A tyrosine stands on a β-strand of the bacterial single-stranded DNA-binding protein, offering a partner both a flat aromatic face and a polar hydroxyl. The site around it mixes aliphatic, acidic and basic side chains with a stretch of loop. Here it is the target of a 91-residue helical minibinder. All structures are computed, and every verdict on binding comes from a predicted interface score rather than a measurement.

Target sequence: MSSLNKAQVIGRLGKDPELNKTDSGSSVVNFSVATAERYRTEEGKKGEVTDWHQIKVWGGLAENCNQYLSKGSLVYVEGKMKTNKWEDDKGTTRYSTHVKAETVEFLSPKETAATEQE

Starting binder: GYSDEEREKMKQTVINLMAEYITNYKALERIAKRLGFENVQQLMKILAKIFYEEAQERGIDLSKEEVYDLAWDFAAALKKKYKAKKAAANQ

The two are predicted to dock like this:
């Protein structure tokens, strides 16, 4: 069976990313990216939907995200949709979906040390 | 409408807004390629919409076409700056 799992988003961060370490010592960053879509109802009223896409980044890329991104940064993220499933204390099944980033492009990096080094 | 001076001030405000978020021309090229666009200009159409909406939110009364033209010129200037910097480094 063949399949395709690819997510691409471009948008702004809602707050500064925070770098963490797992128990095994791996670097991880979580942040959210906002996208907005404007629409009109059949009556002609304007509306807007904002979606917050949860992004998880690992390793050296996570460290780069923490170094170069801040609240409001415009970013391109590409990766795979990942859904975690678990049961809570009451036996209720819970789901959480995020994008496991494979590529992050920084449009306005704060520092030049790693940027556009040809 | 607005005076010529007022319109130029509005345009400069949008240019400054774009410059706050976009300083890396090479990143624009990489993003355009990953999205399947033929060139950066197709990507700028998407980005121009974002900046148009932000400008409207700030009360800047420029048309969508005017913001698109500003985004086009901004990307061209950024490309020129990138190429000049690369040429100087290879000197």
């Amino acid at each position: 069976m063949s399949s395709l799992n690819k997510a691409q988003v471009i948008g702004r961060l809602g707050k500064d990313p925070e770098l963490n370490k797992t128990d095994s010592g791996s670097s991880v960053v979580n942040f959210s990216v906002a996208t907005a879509e404007r629409y009109r109802t059949e009556e002609g009223k304007k509306g807007e939907v904002t979606d917050w896409h949860q992004i998880k980044v690992w390793g050296g890329l996570a460290e780069n995200c923490n170094q170069y991104l801040s609240k409001g940064s415009l970013v391109y993220v590409e990766g795979k949709m990942k859904t975690n499933k678990w049961e809570d204390d009451k036996g209720t099944t819970r789901y959480s979906t995020h994008v496991k980033a494979e590529t992050v492009e920084f449009l306005s990096p704060k520092e030049t040390a790693a940027t556009e080094q040809e | 409408g607005y005076s010529d001076e007022e319109r130029e001030k509005m345009k400069q405000t949008v240019i400054n807004l774009m410059a706050e978020y976009i300083t890396n021309y090479k990143a624009l090229e990489r993003i355009a390629k990953r999205l399947g666009f033929e060139n950066v200009q197709q990507l700028m159409k998407i980005l121009a919409k974002i900046f148009y909406e932000e400008a409207q939110e700030r009360g800047i009364d420029l048309s969508k076409e005017e913001v698109y033209d500003l985004a086009w010129d901004f990307a061209a200037a950024l490309k020129k700056k990138y190429k000049a910097k690369k040429a100087a480094a290879n000197q």

At the start, the binder's helix 2 lies against target Tyr76, Glu105 and Leu107. The end of helix 1 and the following loop meet the target's backbone at Leu107 and Ser108, while helix 3 faces target Arg12 and Arg38. Each mutant carries one or more swaps in the binder and is compared with the parent sequence, the best design up to that point.

The first mutant, p.Ala27Tyr + p.Tyr82Gln, comes out far behind in the prediction. In the parent sequence, Ala27 of helix 2 only grazes target Glu105, Phe106 and Leu107, and Tyr82 of helix 4 rests against target Glu118 and hydrogen-bonds to it. The mutant cannot be placed reliably. A tyrosine may be too bulky for the alanine's space, but the two swaps are not separated here.

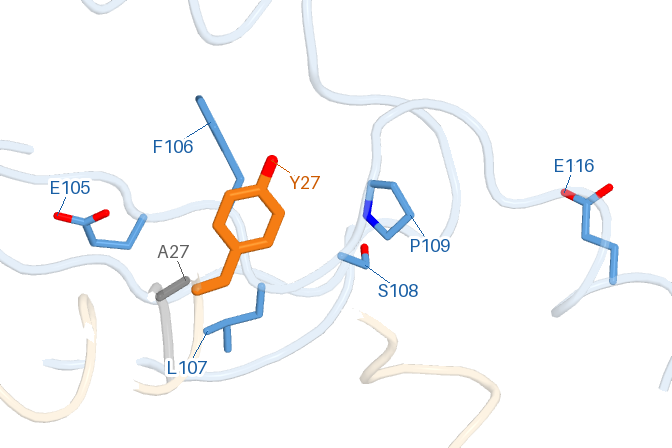
The p.Ala27Tyr swap near target Glu105, Phe106 and Leu107, with the old side chain gray, the new one orange and target residues blue. In every panel, a dashed line is a polar contact in that particular model; a bond that most other predictions lack is treated as absent in the text.

The swap p.Ile31Lys is strongly disfavored by the calculation. From helix 2, Ile31 nestles against target Tyr76, Glu105 and Leu107; with lysine, the model finds no dependable binding geometry. The likely cost is burying a charge between an aromatic ring and a leucine, which the nearby glutamate apparently cannot repay.

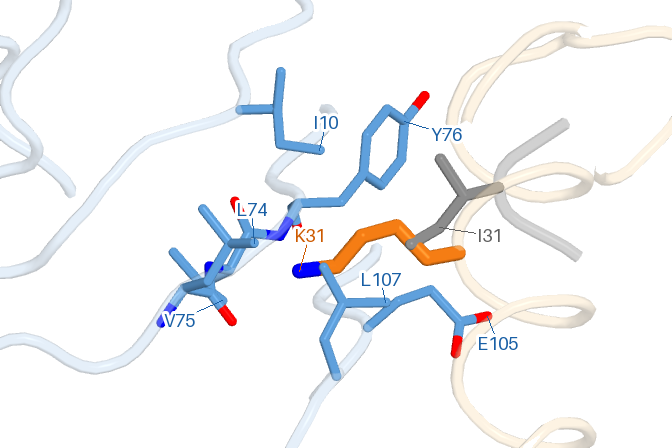
The p.Ile31Lys mutant laid onto the earlier design's pose, with target Tyr76, Glu105 and Leu107.

With p.Leu35Met, the prediction is essentially unchanged, and the parent sequence stays. Methionine leans on target Tyr76 from helix 2 as leucine does, and binder Leu47 gains a contact with target Ile10. Either hydrophobic chain seems adequate to cover this part of the ring.

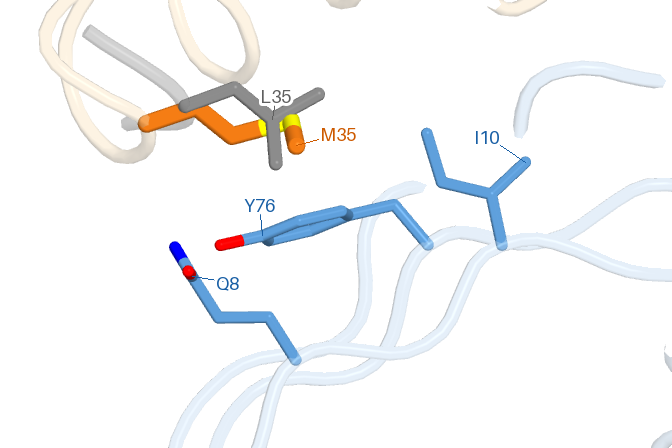
The p.Leu35Met swap beside target Gln8, Ile10 and Tyr76.

The predicted effect of p.Arg34Phe is strongly negative. Arg34, also in helix 2, lies against target Tyr76 and Thr103, forms a salt bridge with Glu78, hydrogen-bonds to Thr103 and has a backbone hydrogen bond with Gln8. The mutant's placement is uncertain. Phenylalanine offers a flat surface, but it probably cannot replace a side chain that combines packing with charge and hydrogen-bond donors.

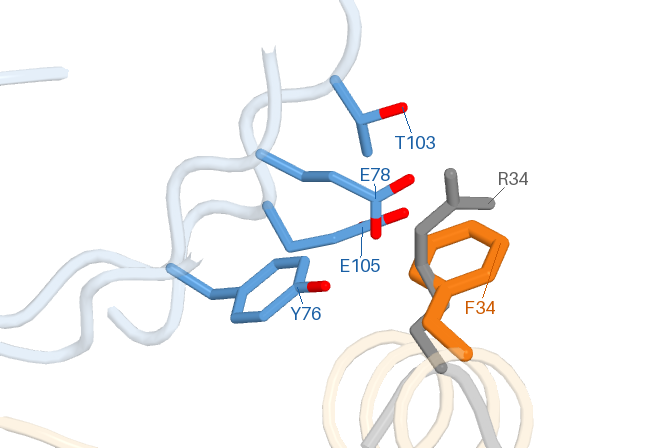
The p.Arg34Phe swap among target Tyr76, Glu78, Thr103 and Glu105.

The mutant p.Thr23Ser + p.Tyr82Trp is about level by the score and is not kept. In the binder's loop, Ser23 preserves threonine's main-chain hydrogen bond with target Leu107 and adds contact with Pro109. Trp82 gives up the hold on target Glu118, and binder Tyr21 loses a backbone hydrogen bond to target Ser108. Unless gains and losses cancel, the Glu118 contact appears dispensable.

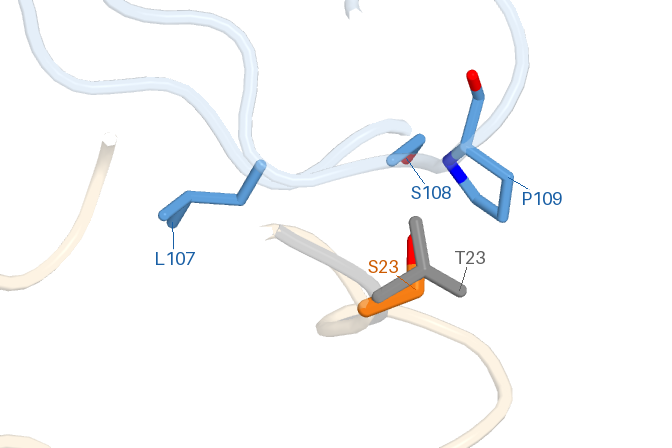
The p.Thr23Ser swap alongside target Leu107, Ser108 and Pro109.

By the score, p.Leu47Lys is far inferior to the parent sequence. Leu47 of helix 3 only brushes target Ile10 and Leu74, yet the lysine mutant has no trustworthy modelled arrangement. Even a light contact may occupy surroundings too nonpolar for a charge, or the leucine may support the binder's own fold.

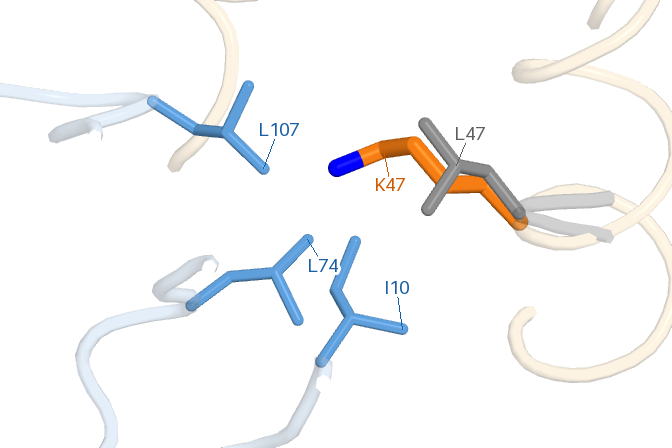
The p.Leu47Lys mutant superimposed on the earlier design's pose, near target Ile10, Leu74 and Leu107.

The mutant p.Leu28Tyr comes out behind in the prediction. Leu28 of helix 2 meets target Leu107 in a simple aliphatic contact, whereas the tyrosine version cannot be positioned with confidence. The longer, rigid ring and its hydroxyl presumably fit this space less well.

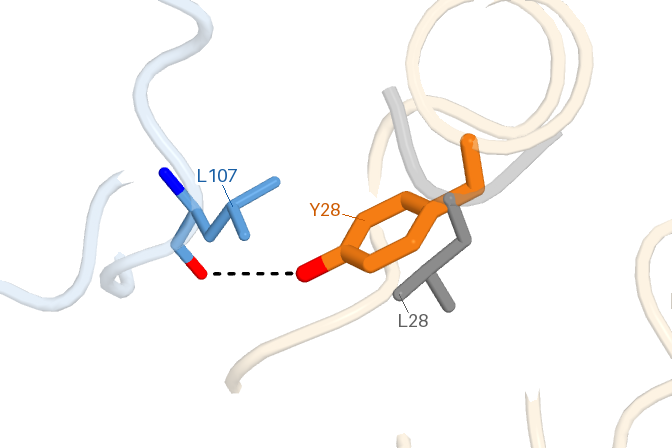
The p.Leu28Tyr swap next to target Leu107.

For p.Leu47Arg, the predicted effect is large and negative. The leucine's slight contact with target Ile10 and Leu74 again gives way to an unresolved complex. Since arginine and lysine fare alike, a long, positively charged side chain seems unsuited to this part of helix 3.

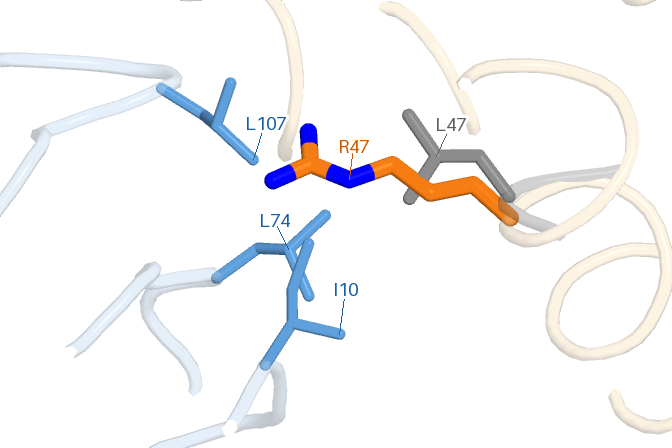
The p.Leu47Arg mutant laid onto the earlier design's pose, with target Ile10, Leu74 and Leu107.

The calculation is indifferent to p.Glu54Gly, so the parent sequence stands. Glu54 of helix 3 forms a salt bridge with target Arg12, and glycine makes no lasting contact. This ion pair may contribute little overall, as is common where water competes for both charges.

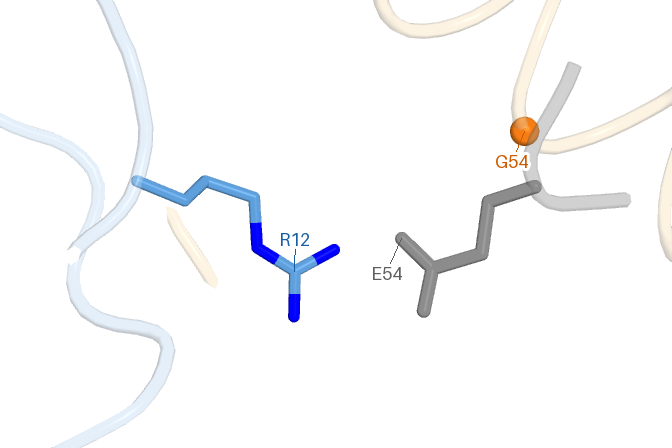
The p.Glu54Gly swap opposite target Arg12.

The swap p.Tyr21Asp is favored by the calculation and enters the parent sequence. At the end of helix 1, Tyr21 rests on target Arg12 and makes backbone hydrogen bonds with Ser108. Aspartate forms a salt bridge with Arg12, touches target Leu74 and retains backbone hydrogen bonding to Ser108, though the link between the two main chains is lost. A compact carboxylate seems to complement the arginine better than a ring does.

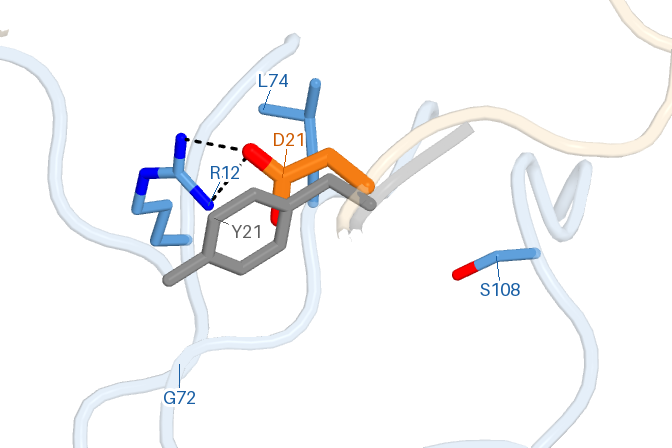
The p.Tyr21Asp swap with target Arg12, Gly72, Leu74 and Ser108.

Against this new parent sequence, p.Arg30Ile + p.Arg34Leu falls far behind in the prediction. Both helix 2 positions keep some packing, Ile30 on target Glu105 and Leu34 on target Tyr76. Gone are the arginines' salt bridges to target Glu105 and Glu78, along with the packing and hydrogen bond at Thr103. Nonpolar contact alone appears insufficient on this acidic patch, although the loss cannot be divided between the swaps.

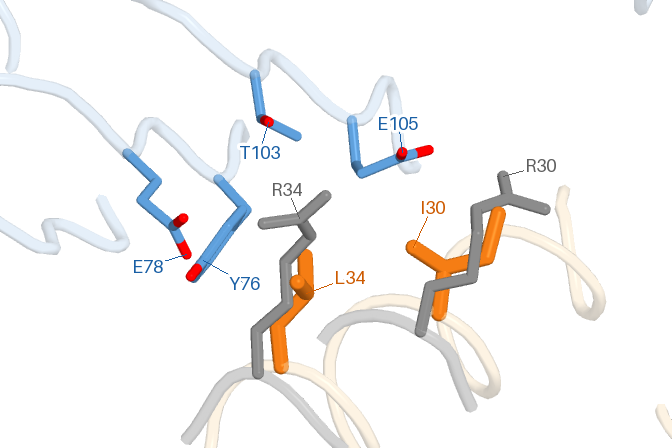
The swaps p.Arg30Ile + p.Arg34Leu facing target Tyr76, Glu78, Thr103 and Glu105.

The predicted effect of p.Arg30Lys + p.Glu57Ile is neutral, and neither swap is retained. Lys30 still lies against target Glu105 but lacks arginine's salt bridge. In helix 3, Glu57 pairs with target Arg38 while sitting close to the like charge of target Glu48; isoleucine removes both attraction and repulsion and scarcely reaches Arg38. Binder Glu20 gains a backbone hydrogen bond to target Ser108. These changes may offset one another.

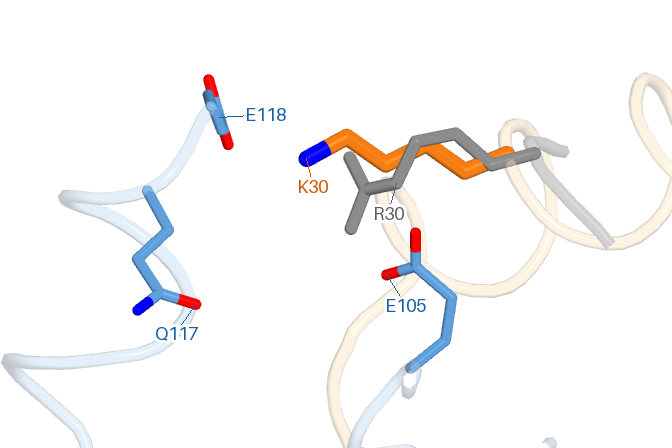
The p.Arg30Lys swap near target Glu105, Gln117 and Glu118.

The single swap p.Arg34Gln is inferior by the score. Glutamine stays against target Tyr76 but loses the salt bridge to Glu78 and the contacts with Thr103. Taken with the phenylalanine and leucine mutants, this suggests that binder position 34 depends on arginine's reach and charge as well as on covering the ring.

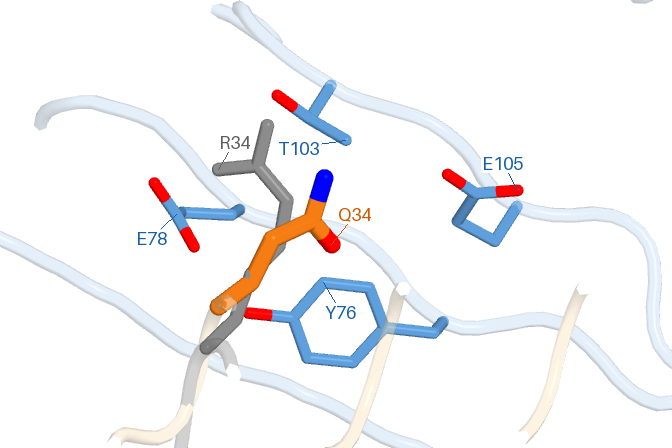
The p.Arg34Gln swap among target Tyr76, Glu78, Thr103 and Glu105.

The mutant p.Ile50Met roughly ties with the parent sequence in the prediction and is set aside. Ile50 of helix 3 skims target Ile10, Arg12 and Leu74, while methionine settles onto Leu74. The closer contact brings no evident benefit, perhaps because ordering a flexible chain has its own cost.

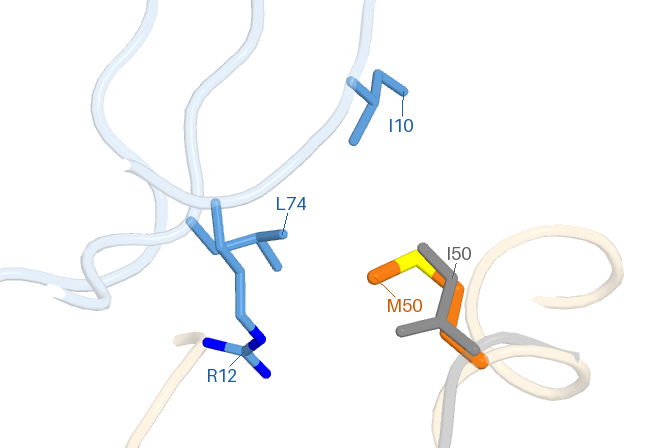
The p.Ile50Met swap beside target Ile10, Arg12 and Leu74.

With p.Glu53Asp, the binder comes out ahead in the prediction, and the swap is carried forward. Both acids, projecting from helix 3, lie against target Arg38 and form a salt bridge with it, so the contacts do not explain the gain. Possibly the shorter chain holds the same ion pair with less loss of freedom.

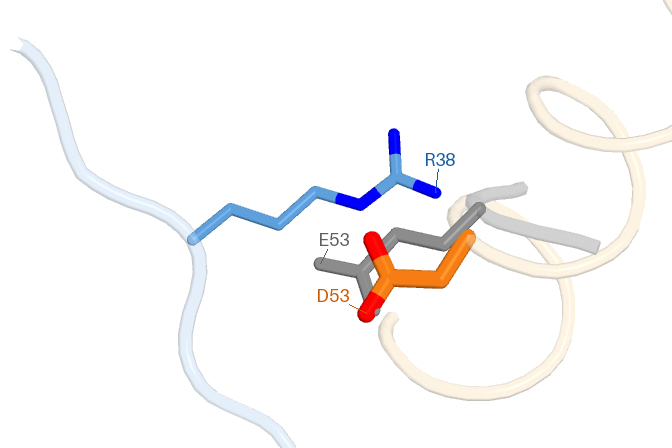
The p.Glu53Asp swap opposite target Arg38.

The swap p.Asp4Lys leaves the score about where it is and is not adopted. Near the start of helix 1, neither residue makes a persistent contact with the target, which probably explains why a charge reversal is tolerated.

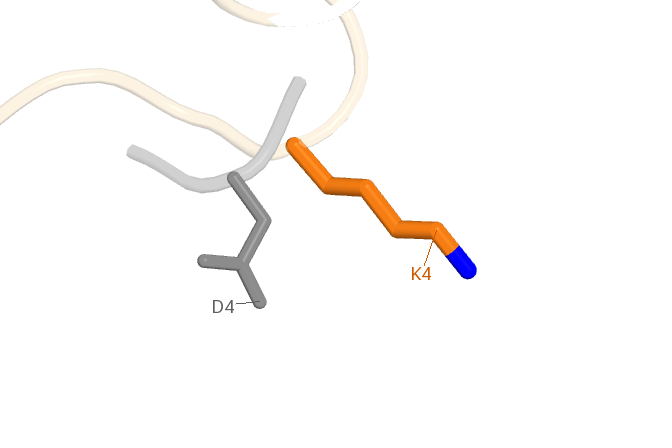
The p.Asp4Lys swap, with no target residue close enough to be drawn.

The calculation heavily disfavors p.Asn24Ile + p.Arg30His. In the parent sequence, loop residue Asn24 lightly touches target Phe106 and Leu107, and Arg30 lies along target Glu105 in a salt bridge. No convincing complex emerges for the mutant. Isoleucine could distort the loop, and the shorter, mostly neutral histidine could forfeit the ion pair; either or both may be responsible.

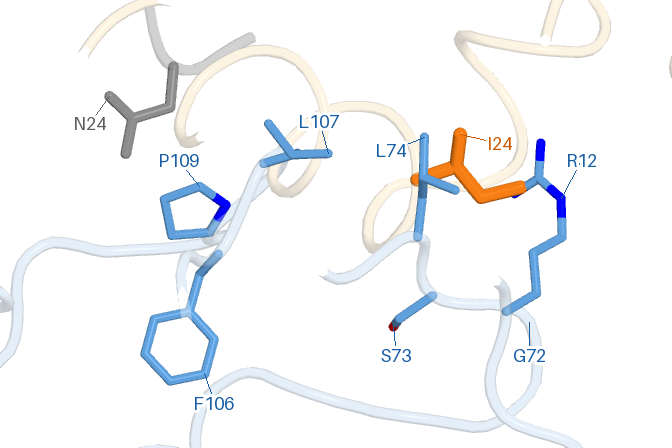
The p.Asn24Ile swap, with the mutant laid onto the earlier design's pose, near target Phe106, Leu107 and Pro109.

The mutant p.Glu54Leu + p.Trp72Lys is superior by the score and becomes the parent sequence. Leu54 trades the salt bridge with target Arg12 for a glancing contact, while position 72 in helix 4 has no stable target contact before or after. The result agrees with the earlier sign that Glu54 is expendable, but the contacts do not account for the improvement, and neither swap can be credited alone.

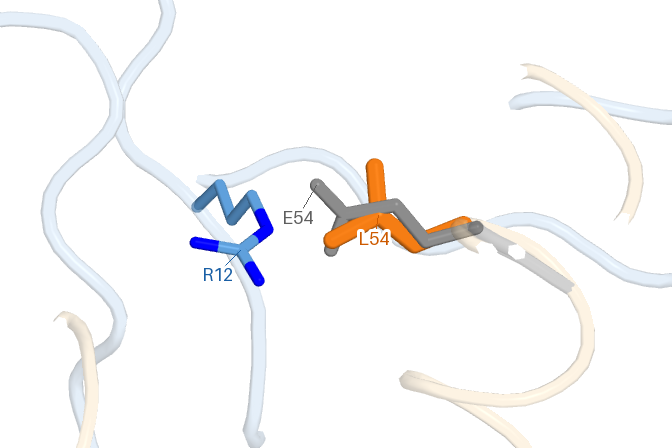
The p.Glu54Leu swap next to target Arg12.

For p.Glu20Lys, the predicted effect is negligible, and glutamate stays. Glu20 of helix 1 has a backbone hydrogen bond to target Ser108, which lysine hardly touches, and binder Asn24 also loses its main-chain bond with target Leu107. This edge of the interface appears to tolerate some rearrangement.

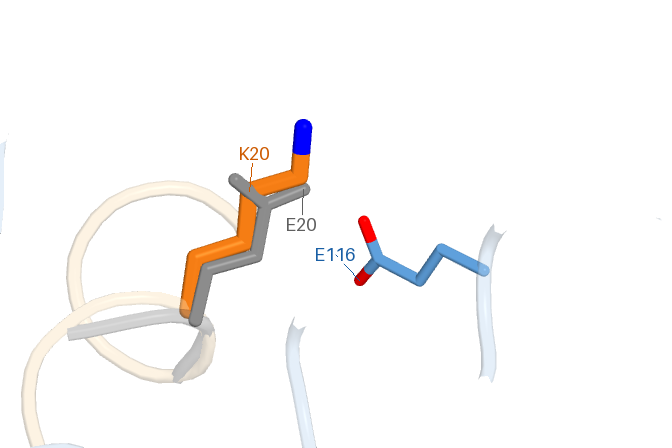
The p.Glu20Lys swap with target Glu116.

The best design overall is p.Tyr21Asp + p.Glu53Asp + p.Glu54Leu + p.Trp72Lys. It comes out far ahead of the starting binder in the prediction, and its interface is modelled with confidence.

Final binder: GYSDEEREKMKQTVINLMAEDITNYKALERIAKRLGFENVQQLMKILAKIFYDLAQERGIDLSKEEVYDLAKDFAAALKKKYKAKKAAANQ

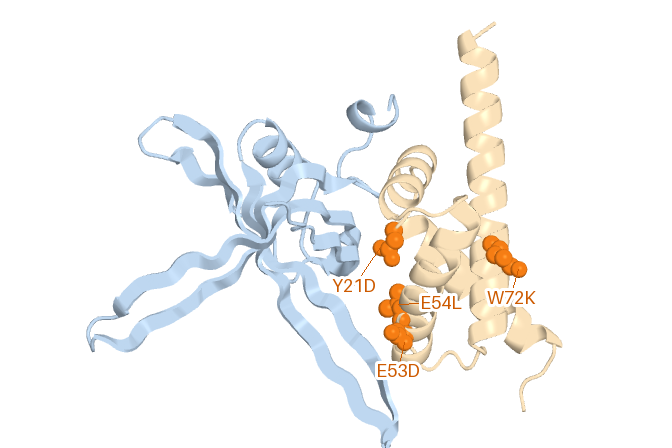
The whole final complex, with the target pale blue, the binder pale orange and the side chains that differ from the start as orange spheres.

The predictions favor a binder that covers the target's nonpolar surface with aliphatic side chains: Ile31 on target Tyr76 and Leu107, Leu28 on Leu107, leucine or methionine at position 35 on Tyr76, and Leu47 on Ile10. Around this center they favor complementary charges. Binder Arg34 is preferred to every replacement tried, spanning target Tyr76, Glu78 and Thr103. Binder Arg30 pairs with target Glu105, with lysine tolerated in one double mutant. Aspartates at binder positions 21 and 53 answer target Arg12 and Arg38, whereas position 54 needs no acid. Backbone hydrogen bonds join binder Glu20 to target Ser108, and binder Thr23 and Asn24 to target Leu107.

The calculations argue against lysine at binder position 31, a positive charge at 47, tyrosine at 28 and an uncharged residue at 34. On the weaker evidence of paired swaps, they also suggest caution with a large ring at 27, isoleucine at 24 and loss of the positive charge at 30.